# Antibody Fv replacements against a UPF0033 domain-containing protein

The target is a UPF0033 domain-containing protein from unclassified Euryarchaeota, possibly a single domain of it.

Target sequence: MSKVRRVDVLGFYCPVPVHEARRALNEMKEGEILEVISDDPETLHDIPALVARLNITLESVTENAGEFTFRLKNSEGKK

Starting Fv, numbered sequentially along each chain: VH: QVQLQQSGAELVRAGSSVKMSCKASGYDFTSRAMNWVKQRPGQGLEWIGYIDPGDGSASYNEKFKGKTTLTVDRSSSTAYMQLRSLTSEDAAVYFCAREEYSDDEDGYNGLYSWGQGTTLTVSS VL: DIQMTQTTSSLSASLGDRVTISCRASQDIVNALNWYQQKPDGTVKLLIYYADNLESGVPSRFSGSGSGTDYSLTISNLEHEDIATYFCQQRLIVPWTFGGGTKLEIK

This is the structural model for those sequences.
């Protein structure tokens, strides 16, 4: 059973979006899906770079009207 | 010591289905996602998807949606992959593989533990 | 999907040589790149994760480098056990994709 949690950082710029994403990722539970919503273009690099070294799967990055949605899934956690 | 023991070679008729297994030992089966990878002769590796043994949820490469179903049996620490509507394009070696990573180290995330592979042959 | 390209499909080298295997991604993968070794018997082993980190138990003559779209695996002082096919893999975004492989033979 998947739970989707949204982290809305629209209107914020570096470093706020990455800081809020990191905080939410630290709280992720097994099987949880996190959607980070940002309009800061730097997050297109910063969010993927943040999760690339974690046990989090980046499932998609989508754009709609200048808003970016990063879909993250916790399905490969380390005990 | 982590071990992934895959089921034996399969010879299956085109149009039918096959279900192969990957039995895990040496770790908490529910703590790591199980990945599946396809290798056709003379071709590279293709990531099929993974399944989270904790909640049974799966993530698929879009190319393999409709072709594959990933499942687990937590009581036997076994992951399964079913392939349906077999064609000659499905003849390949299939691997299960588990990522290794640690928040106590440099946080690496690669497919560290691999099964020995299951060879699938498809007959007309 | 991110395409991973290994333009060299095979190469032959001598014992003791240094070889470099290249891998190119169709877009920036922010060092989310792994290298795998597949021995002739089919067994697969992780060598390098996150572009340049050596997996535990892998000889130090293996090293990874690169950034952005361009990555390399370097093997120095080649030994017989290095006969294998080497694959890069991006692990940035699903589907996680592999390069076509580079088969290394020792003359």
């Amino acid at each position: 059973m998947s739970k989707v949690r949204r982290v809305d950082v629209l209107g914020f710029y570096c470093p706020v979006p990455v800081h809020e994403a990191r905080r939410a990722l630290n709280e992720m539970k097994e099987g949880e899906i996190l959607e980070v919503i940002s309009d800061d273009p730097e997050t297109l690099h910063d969010i993927p770079a943040l999760v690339a070294r974690l046990n989090i799967t980046l499932e998609s990055v989508t754009e709609n009207a200048g808003e970016f949605t990063f879909r993250l899934k916790n399905s490969e956690g380390k005990k | 010591q982590v071990q992934l023991q895959q089921s034996g070679a399969e010879l299956v008729r085109a149009g039918s289905s096959v279900k192969m297994s990957c039995k895990a030992s040496g770790y908490d089966f529910t703590s790591r996602a199980m990945n599946w990878v396809k290798q056709r002769p003379g071709q590279g590796l293709e990531w099929i998807g993974y399944i989270d043994p904790g909640d049974g949820s799966a993530s698929y490469n879009e190319k393999f949606k409709g072709k594959t179903t990933l499942t687990v049996d937590r009581s036997s620490s076994t992951a399964y992959m079913q392939l349906r509507s077999l064609t000659s394009e499905d003849a390949a070696v299939y691997f299960c593989a588990r990522e290794e990573y640690s928040d106590d180290e440099d946080g690496y995330n690669g497919l560290y533990s691999w099964g020995q592979g299951t060879t699938l042959t498809v007959s007309s | 999907d991110i395409q991973m390209t290994q333009t060299t499909s095979s190469l032959s080298a001598s014992l003791g040589d240094r070889v470099t295997i290249s891998c190119r991604a169709s877009q920036d993968i922010v060092n989310a790149l792994n290298w795998y070794q597949q021995k002739p018997d089919g067994t697969v082993k992780l060598l390098i994760y996150y572009a340049d980190n050596l997996e535990s138990g892998v000889p130090s003559r293996f090293s990874g480098s690169g950034s952005g779209t361009d990555y390399s695996l370097t093997i120095s002082n080649l030994e017989h056990e290095d006969i294998a096919t080497y694959f890069c893999q991006q692990r940035l975004i699903v589907p996680w994709t592999f390069g076509g492989g580079t088969k290394l033979e020792i003359k």

All structures and binding changes described here are computational predictions, not measurements.

## VH D28Y, VH Y50T and VL D28E

The candidate combining VH D28Y, VH Y50T and VL D28E is predicted to bind far more loosely than the starting design, which remains the template. It yields no reliable bound structure. In the template, VH Y50 hydrogen-bonds to target T57 and lies against target T57 and S75, whereas VH D28 makes no lasting contact and VL D28 only grazes target H45. Threonine lacks the reach of tyrosine, making VH Y50T the likeliest cause, although it is not tested alone.

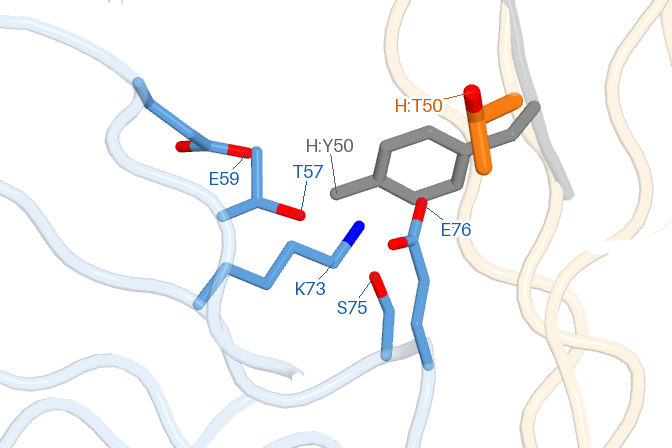
VH Y50T is overlaid on the template pose near target T57, E59 and S75, with the old side chain gray, the new one orange and target residues blue. In every panel, a dashed line is a polar contact in that particular model; the text goes by what most predictions agree on, which may be fewer bonds.

## VL I93S

The VL I93S change is predicted to hurt binding severely and is discarded. VL I93, in CDR-L3, rests against target strand residues L58, E59 and S60; with serine, the Fv cannot be placed dependably. A small polar side chain presumably leaves this surface uncovered.

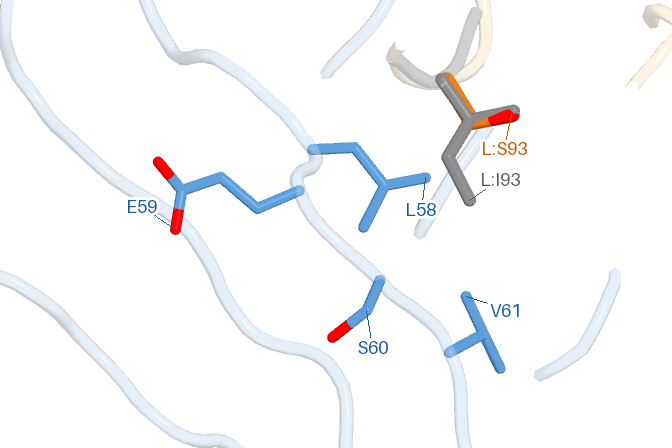
VL I93S is overlaid on the template pose beside target L58, E59 and S60.

## VH S31W

Against the target, the VH S31W form is expected to perform on a par with the template, which is kept. Serine and tryptophan at this CDR-H1 position both touch only target K79. That terminal residue is probably too mobile to reward a large aromatic ring.

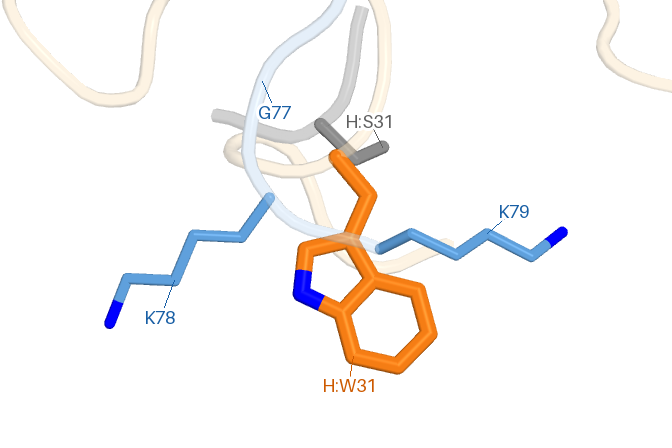
VH S31W is shown with target G77, K78 and K79.

## VH D52S

VH D52S is predicted to tighten binding and becomes the template. The CDR-H2 aspartate sits close to target E30, pairing like charges. Serine removes that pairing and hydrogen-bonds to the backbone of target S75, while the VH A58 backbone gains a hydrogen bond to target K73. Both relieved repulsion and the new bonds may contribute.

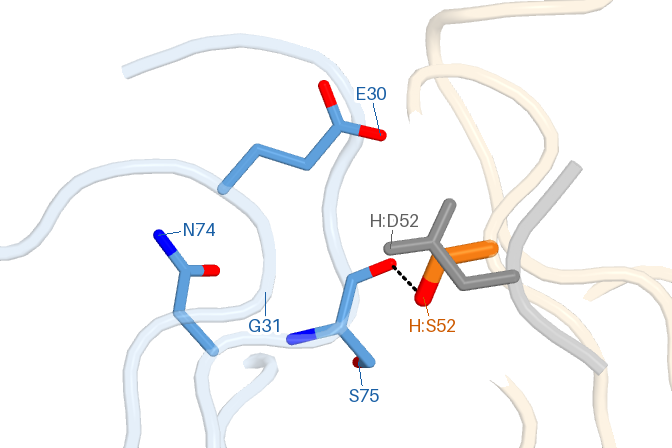
VH D52S is shown with target E30, N74 and S75.

## VH D55N, VL N53I and VL V94T

Together, VH D55N, VL N53I and VL V94T are predicted to weaken binding greatly, so the template stands. No credible complex emerges. In the template, VH D55 contacts target E30 and bonds to it through its backbone despite their shared charge, and VL N53 has no persistent partner. VL V94 forms a backbone hydrogen bond with the main chain of target L58 and leans on target E59. Threonine would add polarity at this strand contact, but the three effects cannot be separated.

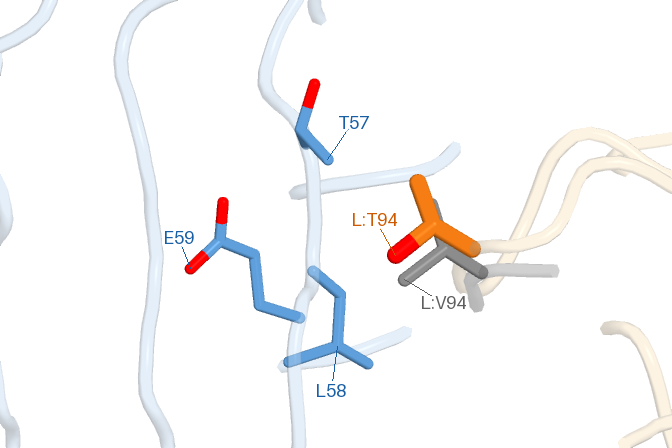
VL V94T is shown with target T57, L58 and E59.

## VH S57D

The VH S57D form is modelled as roughly equal to the template and is not adopted. Serine hydrogen-bonds to target K73; aspartate makes a salt bridge with it and a hydrogen bond to target S2. However, the bond from the VH A58 backbone to target K73 disappears. That loss, or the cost of stripping water from charged groups, may cancel the gain.

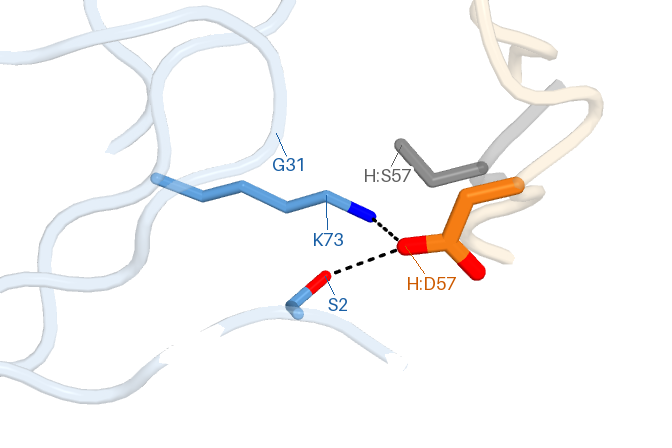
VH S57D is shown with target S2 and K73.

## VH S59H

VH S59H is predicted to bind more loosely than the template and is set aside. Histidine keeps the hydrogen bond that serine makes to target E59 and adds packing there, yet VH A58 again loses its bond to target K73. The ring may displace CDR-H2, though the contacts explain little, since the preceding candidate loses the same bond without a predicted penalty.

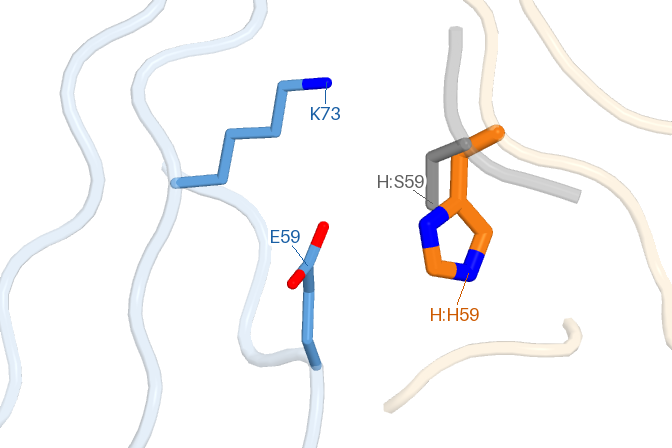
VH S59H is shown with target E59 and K73.

## VH A33R

The VH A33R change is predicted to be neutral, leaving the template in place. Alanine only brushes target S75, whereas arginine reaches target T57 and hydrogen-bonds to it. VH Y50 gives up target T57 and S75 and bonds to target E59 instead. The VH G54 backbone gains a bond to target E76, but VH D55 also approaches that like charge. Gains and losses appear to balance.

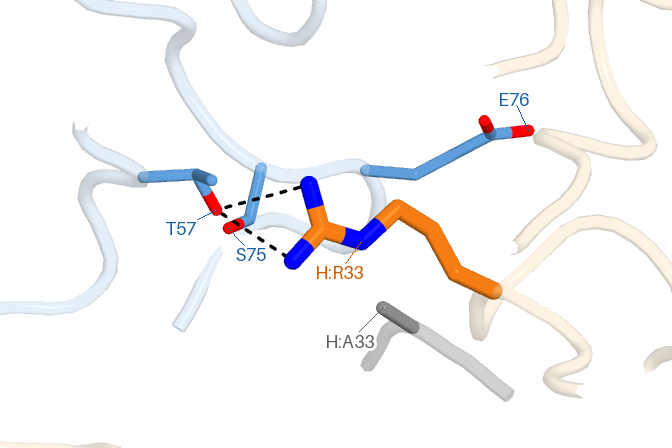
VH A33R is shown with target T57, S75 and E76.

## VL R91Y

The VL R91Y form is expected to perform far worse than the template and is dropped. The CDR-L3 arginine hydrogen-bonds to the backbone of target I56, and with tyrosine no trustworthy binding mode is found. A long, flexible side chain tipped with hydrogen-bond donors suits backbone carbonyls, which a rigid ring probably cannot engage in the same way.

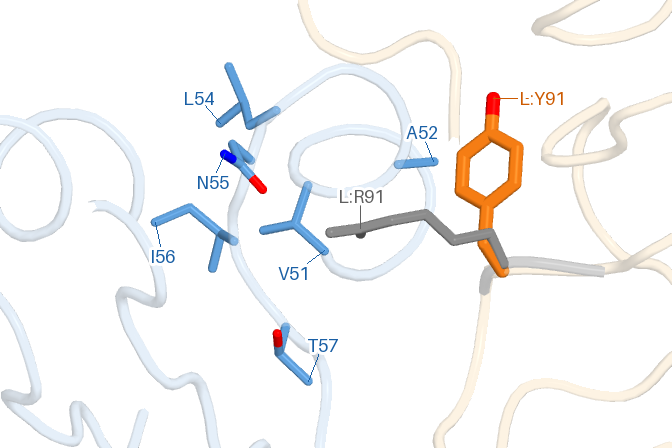
VL R91Y is overlaid on the template pose near target A52, L54 and I56.

## VH A33R, VH S57D and VL V94I

The candidate with VH A33R, VH S57D and VL V94I is predicted to bind more tightly, and all three replacements enter the template. VH R33 again bonds to target T57, and VH D57 forms its salt bridge with target K73. VL I94 preserves the valine's backbone pairing with target L58 and its packing against target E59.

Elsewhere, VL R91 gains a bond to the backbone of target A52, and the VH G54 backbone gains one to target E76. VH D55 trades its like-charge neighbor from target E30 to E76, while VH Y50 and VH S52 release target S75. Each VH replacement is modelled as neutral alone, so the predicted gain may come from the larger isoleucine or from the combination; VL V94I is never isolated.

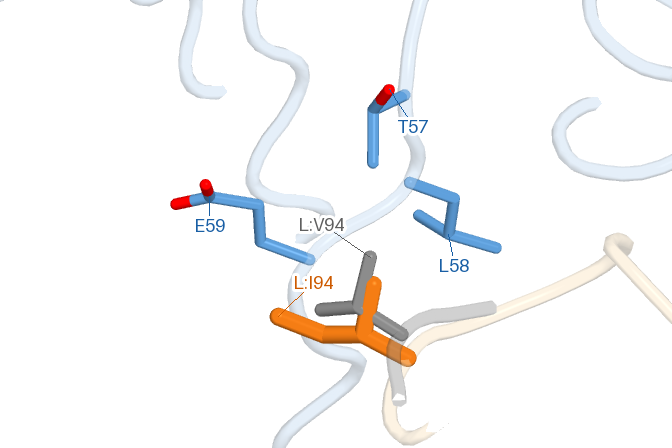
VL V94I is shown with target T57, L58 and E59.

## VH S31A

The VH S31A change makes no appreciable difference to predicted binding and is not retained. Serine now only skims target E76 and G77, and alanine skims target E76. As with tryptophan earlier, this peripheral position seems to contribute little.

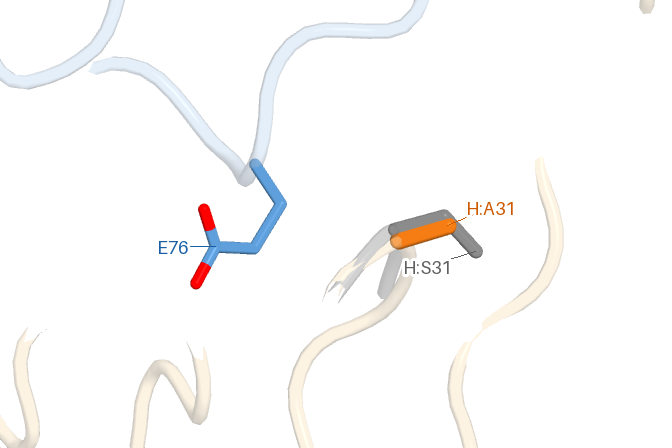
VH S31A is shown with target E76.

## VH Y112A

Against the target, the VH Y112A form is predicted to outperform the template and replaces it. Neither side chain at this CDR-H3 position makes sustained contact with the target, but the VH E105 backbone gains a hydrogen bond to target N55. The effect is presumably indirect: removing the ring may let the loop settle differently.

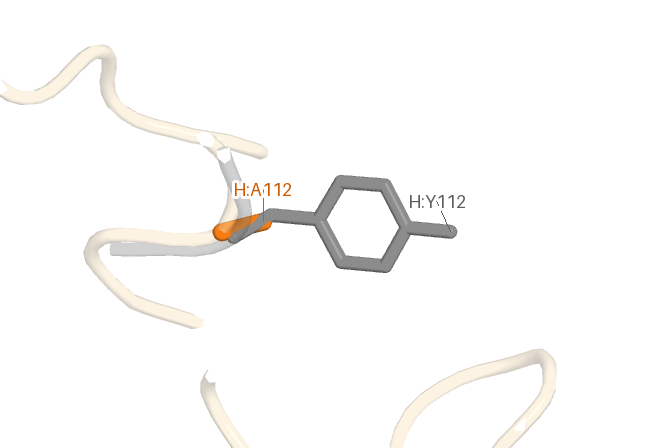
VH Y112A is shown with no target residue near enough to draw.

## VH E105D

In predicted binding, VH E105D is probably indistinguishable from the template, which is retained. The shorter acid exchanges the backbone bond to target N55 for a salt bridge with target R53, and VH S102 and VH N109 also bond to that arginine. These contacts may simply replace interactions with water, yielding no net benefit.

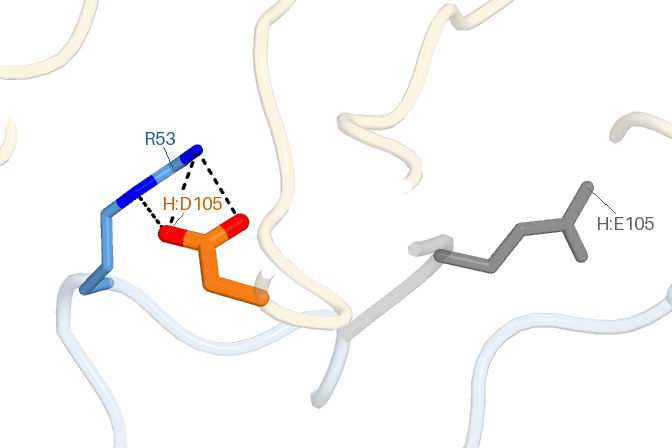
VH E105D is shown with target R53, with the earlier binder overlaid on the new pose.

## VH R32T, VH Y101R and VL L92D

The combined VH R32T, VH Y101R and VL L92D change is predicted to hurt binding badly and is rejected. Its bound position cannot be established. In the template, VH R32 scarcely meets target E76, but VH Y101 lies against target N55 and S75 and bonds to the backbone of target E76, while VL L92 covers target P48. Losing the aromatic ring or placing a charge against proline could each be costly; this candidate does not distinguish them.

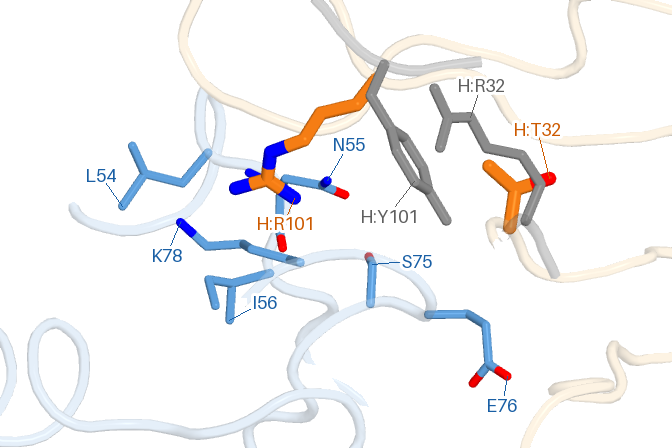
VH Y101R and VH R32T are overlaid on the template pose near target N55, S75 and E76.

## VH Y108K

The VH Y108K form is expected to perform worse than the template and is not kept. The backbone of VH Y108 pairs with that of target R53. With lysine, it bonds to target N55 instead, and VH G107 takes over the pairing. VL V30 gains contact with target H45, but VH D106 loses its backbone bond to target N55 and VL R91 loses its bonds to target L54 and I56. The tyrosine may therefore hold CDR-H3 in a register that also supports the VL contacts.

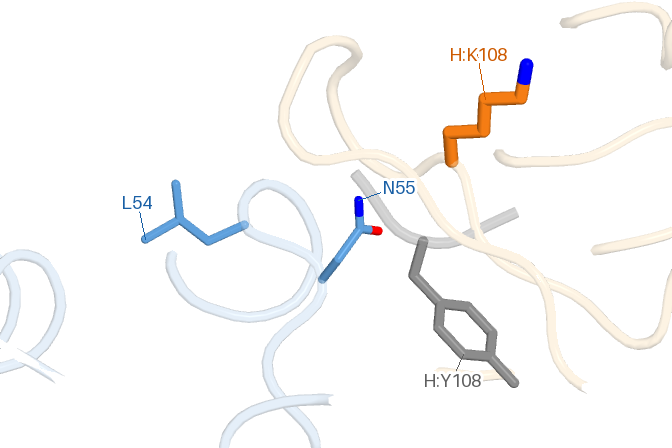
VH Y108K is shown with target L54 and N55.

## The resulting design

The best design carries VH A33R, VH D52S, VH S57D, VH Y112A and VL V94I. It is predicted to bind far better than the starting Fv, with a confidently modelled interface.

Its sequence is: VH: QVQLQQSGAELVRAGSSVKMSCKASGYDFTSRRMNWVKQRPGQGLEWIGYISPGDGDASYNEKFKGKTTLTVDRSSSTAYMQLRSLTSEDAAVYFCAREEYSDDEDGYNGLASWGQGTTLTVSS VL: DIQMTQTTSSLSASLGDRVTISCRASQDIVNALNWYQQKPDGTVKLLIYYADNLESGVPSRFSGSGSGTDYSLTISNLEHEDIATYFCQQRLIIPWTFGGGTKLEIK

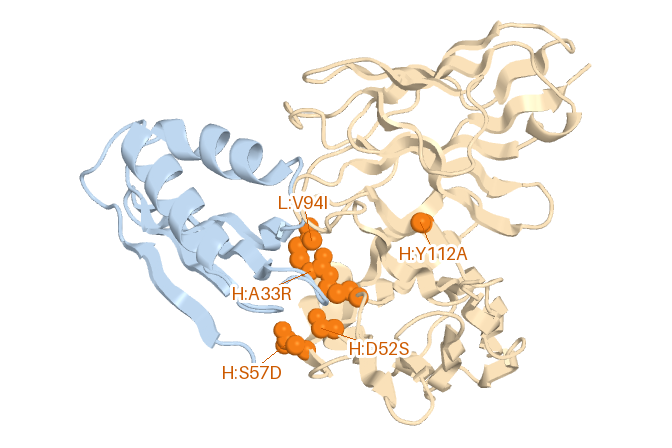
The final complex is shown with the target pale blue, the binder pale orange and side chains that differ from the start as orange spheres.

## What the target favors

The predictions favor a binder anchored along the target stretch from P48 to S60. The clearest requirements are arginine at VL 91, bonding to the backbone of target L54 and I56, and a sizeable hydrophobic side chain at VL 93, covering target L58 and S60. Leucine at VL 92 and isoleucine at VL 94 extend this packing, while tyrosines at VH 50 and VH 101 contact target T57, E59, N55 and S75, though the evidence for these four comes only from combined replacements.

In CDR-H3, the predictions favor tyrosine over lysine at VH 108 and alanine over tyrosine at VH 112, apparently through loop shape. In CDR-H2, they favor small neutral serines at VH 52 and VH 59. Arginine at VH 33 and aspartate at VH 57 suit target T57 and K73, but improve predicted binding only in the combination that includes VL V94I.

The features to avoid are an acid at VH 52 beside target E30, histidine at VH 59, tyrosine at VL 91 and serine at VL 93. Added bulk at VH 31, or a new salt bridge on its own, brings no predicted advantage.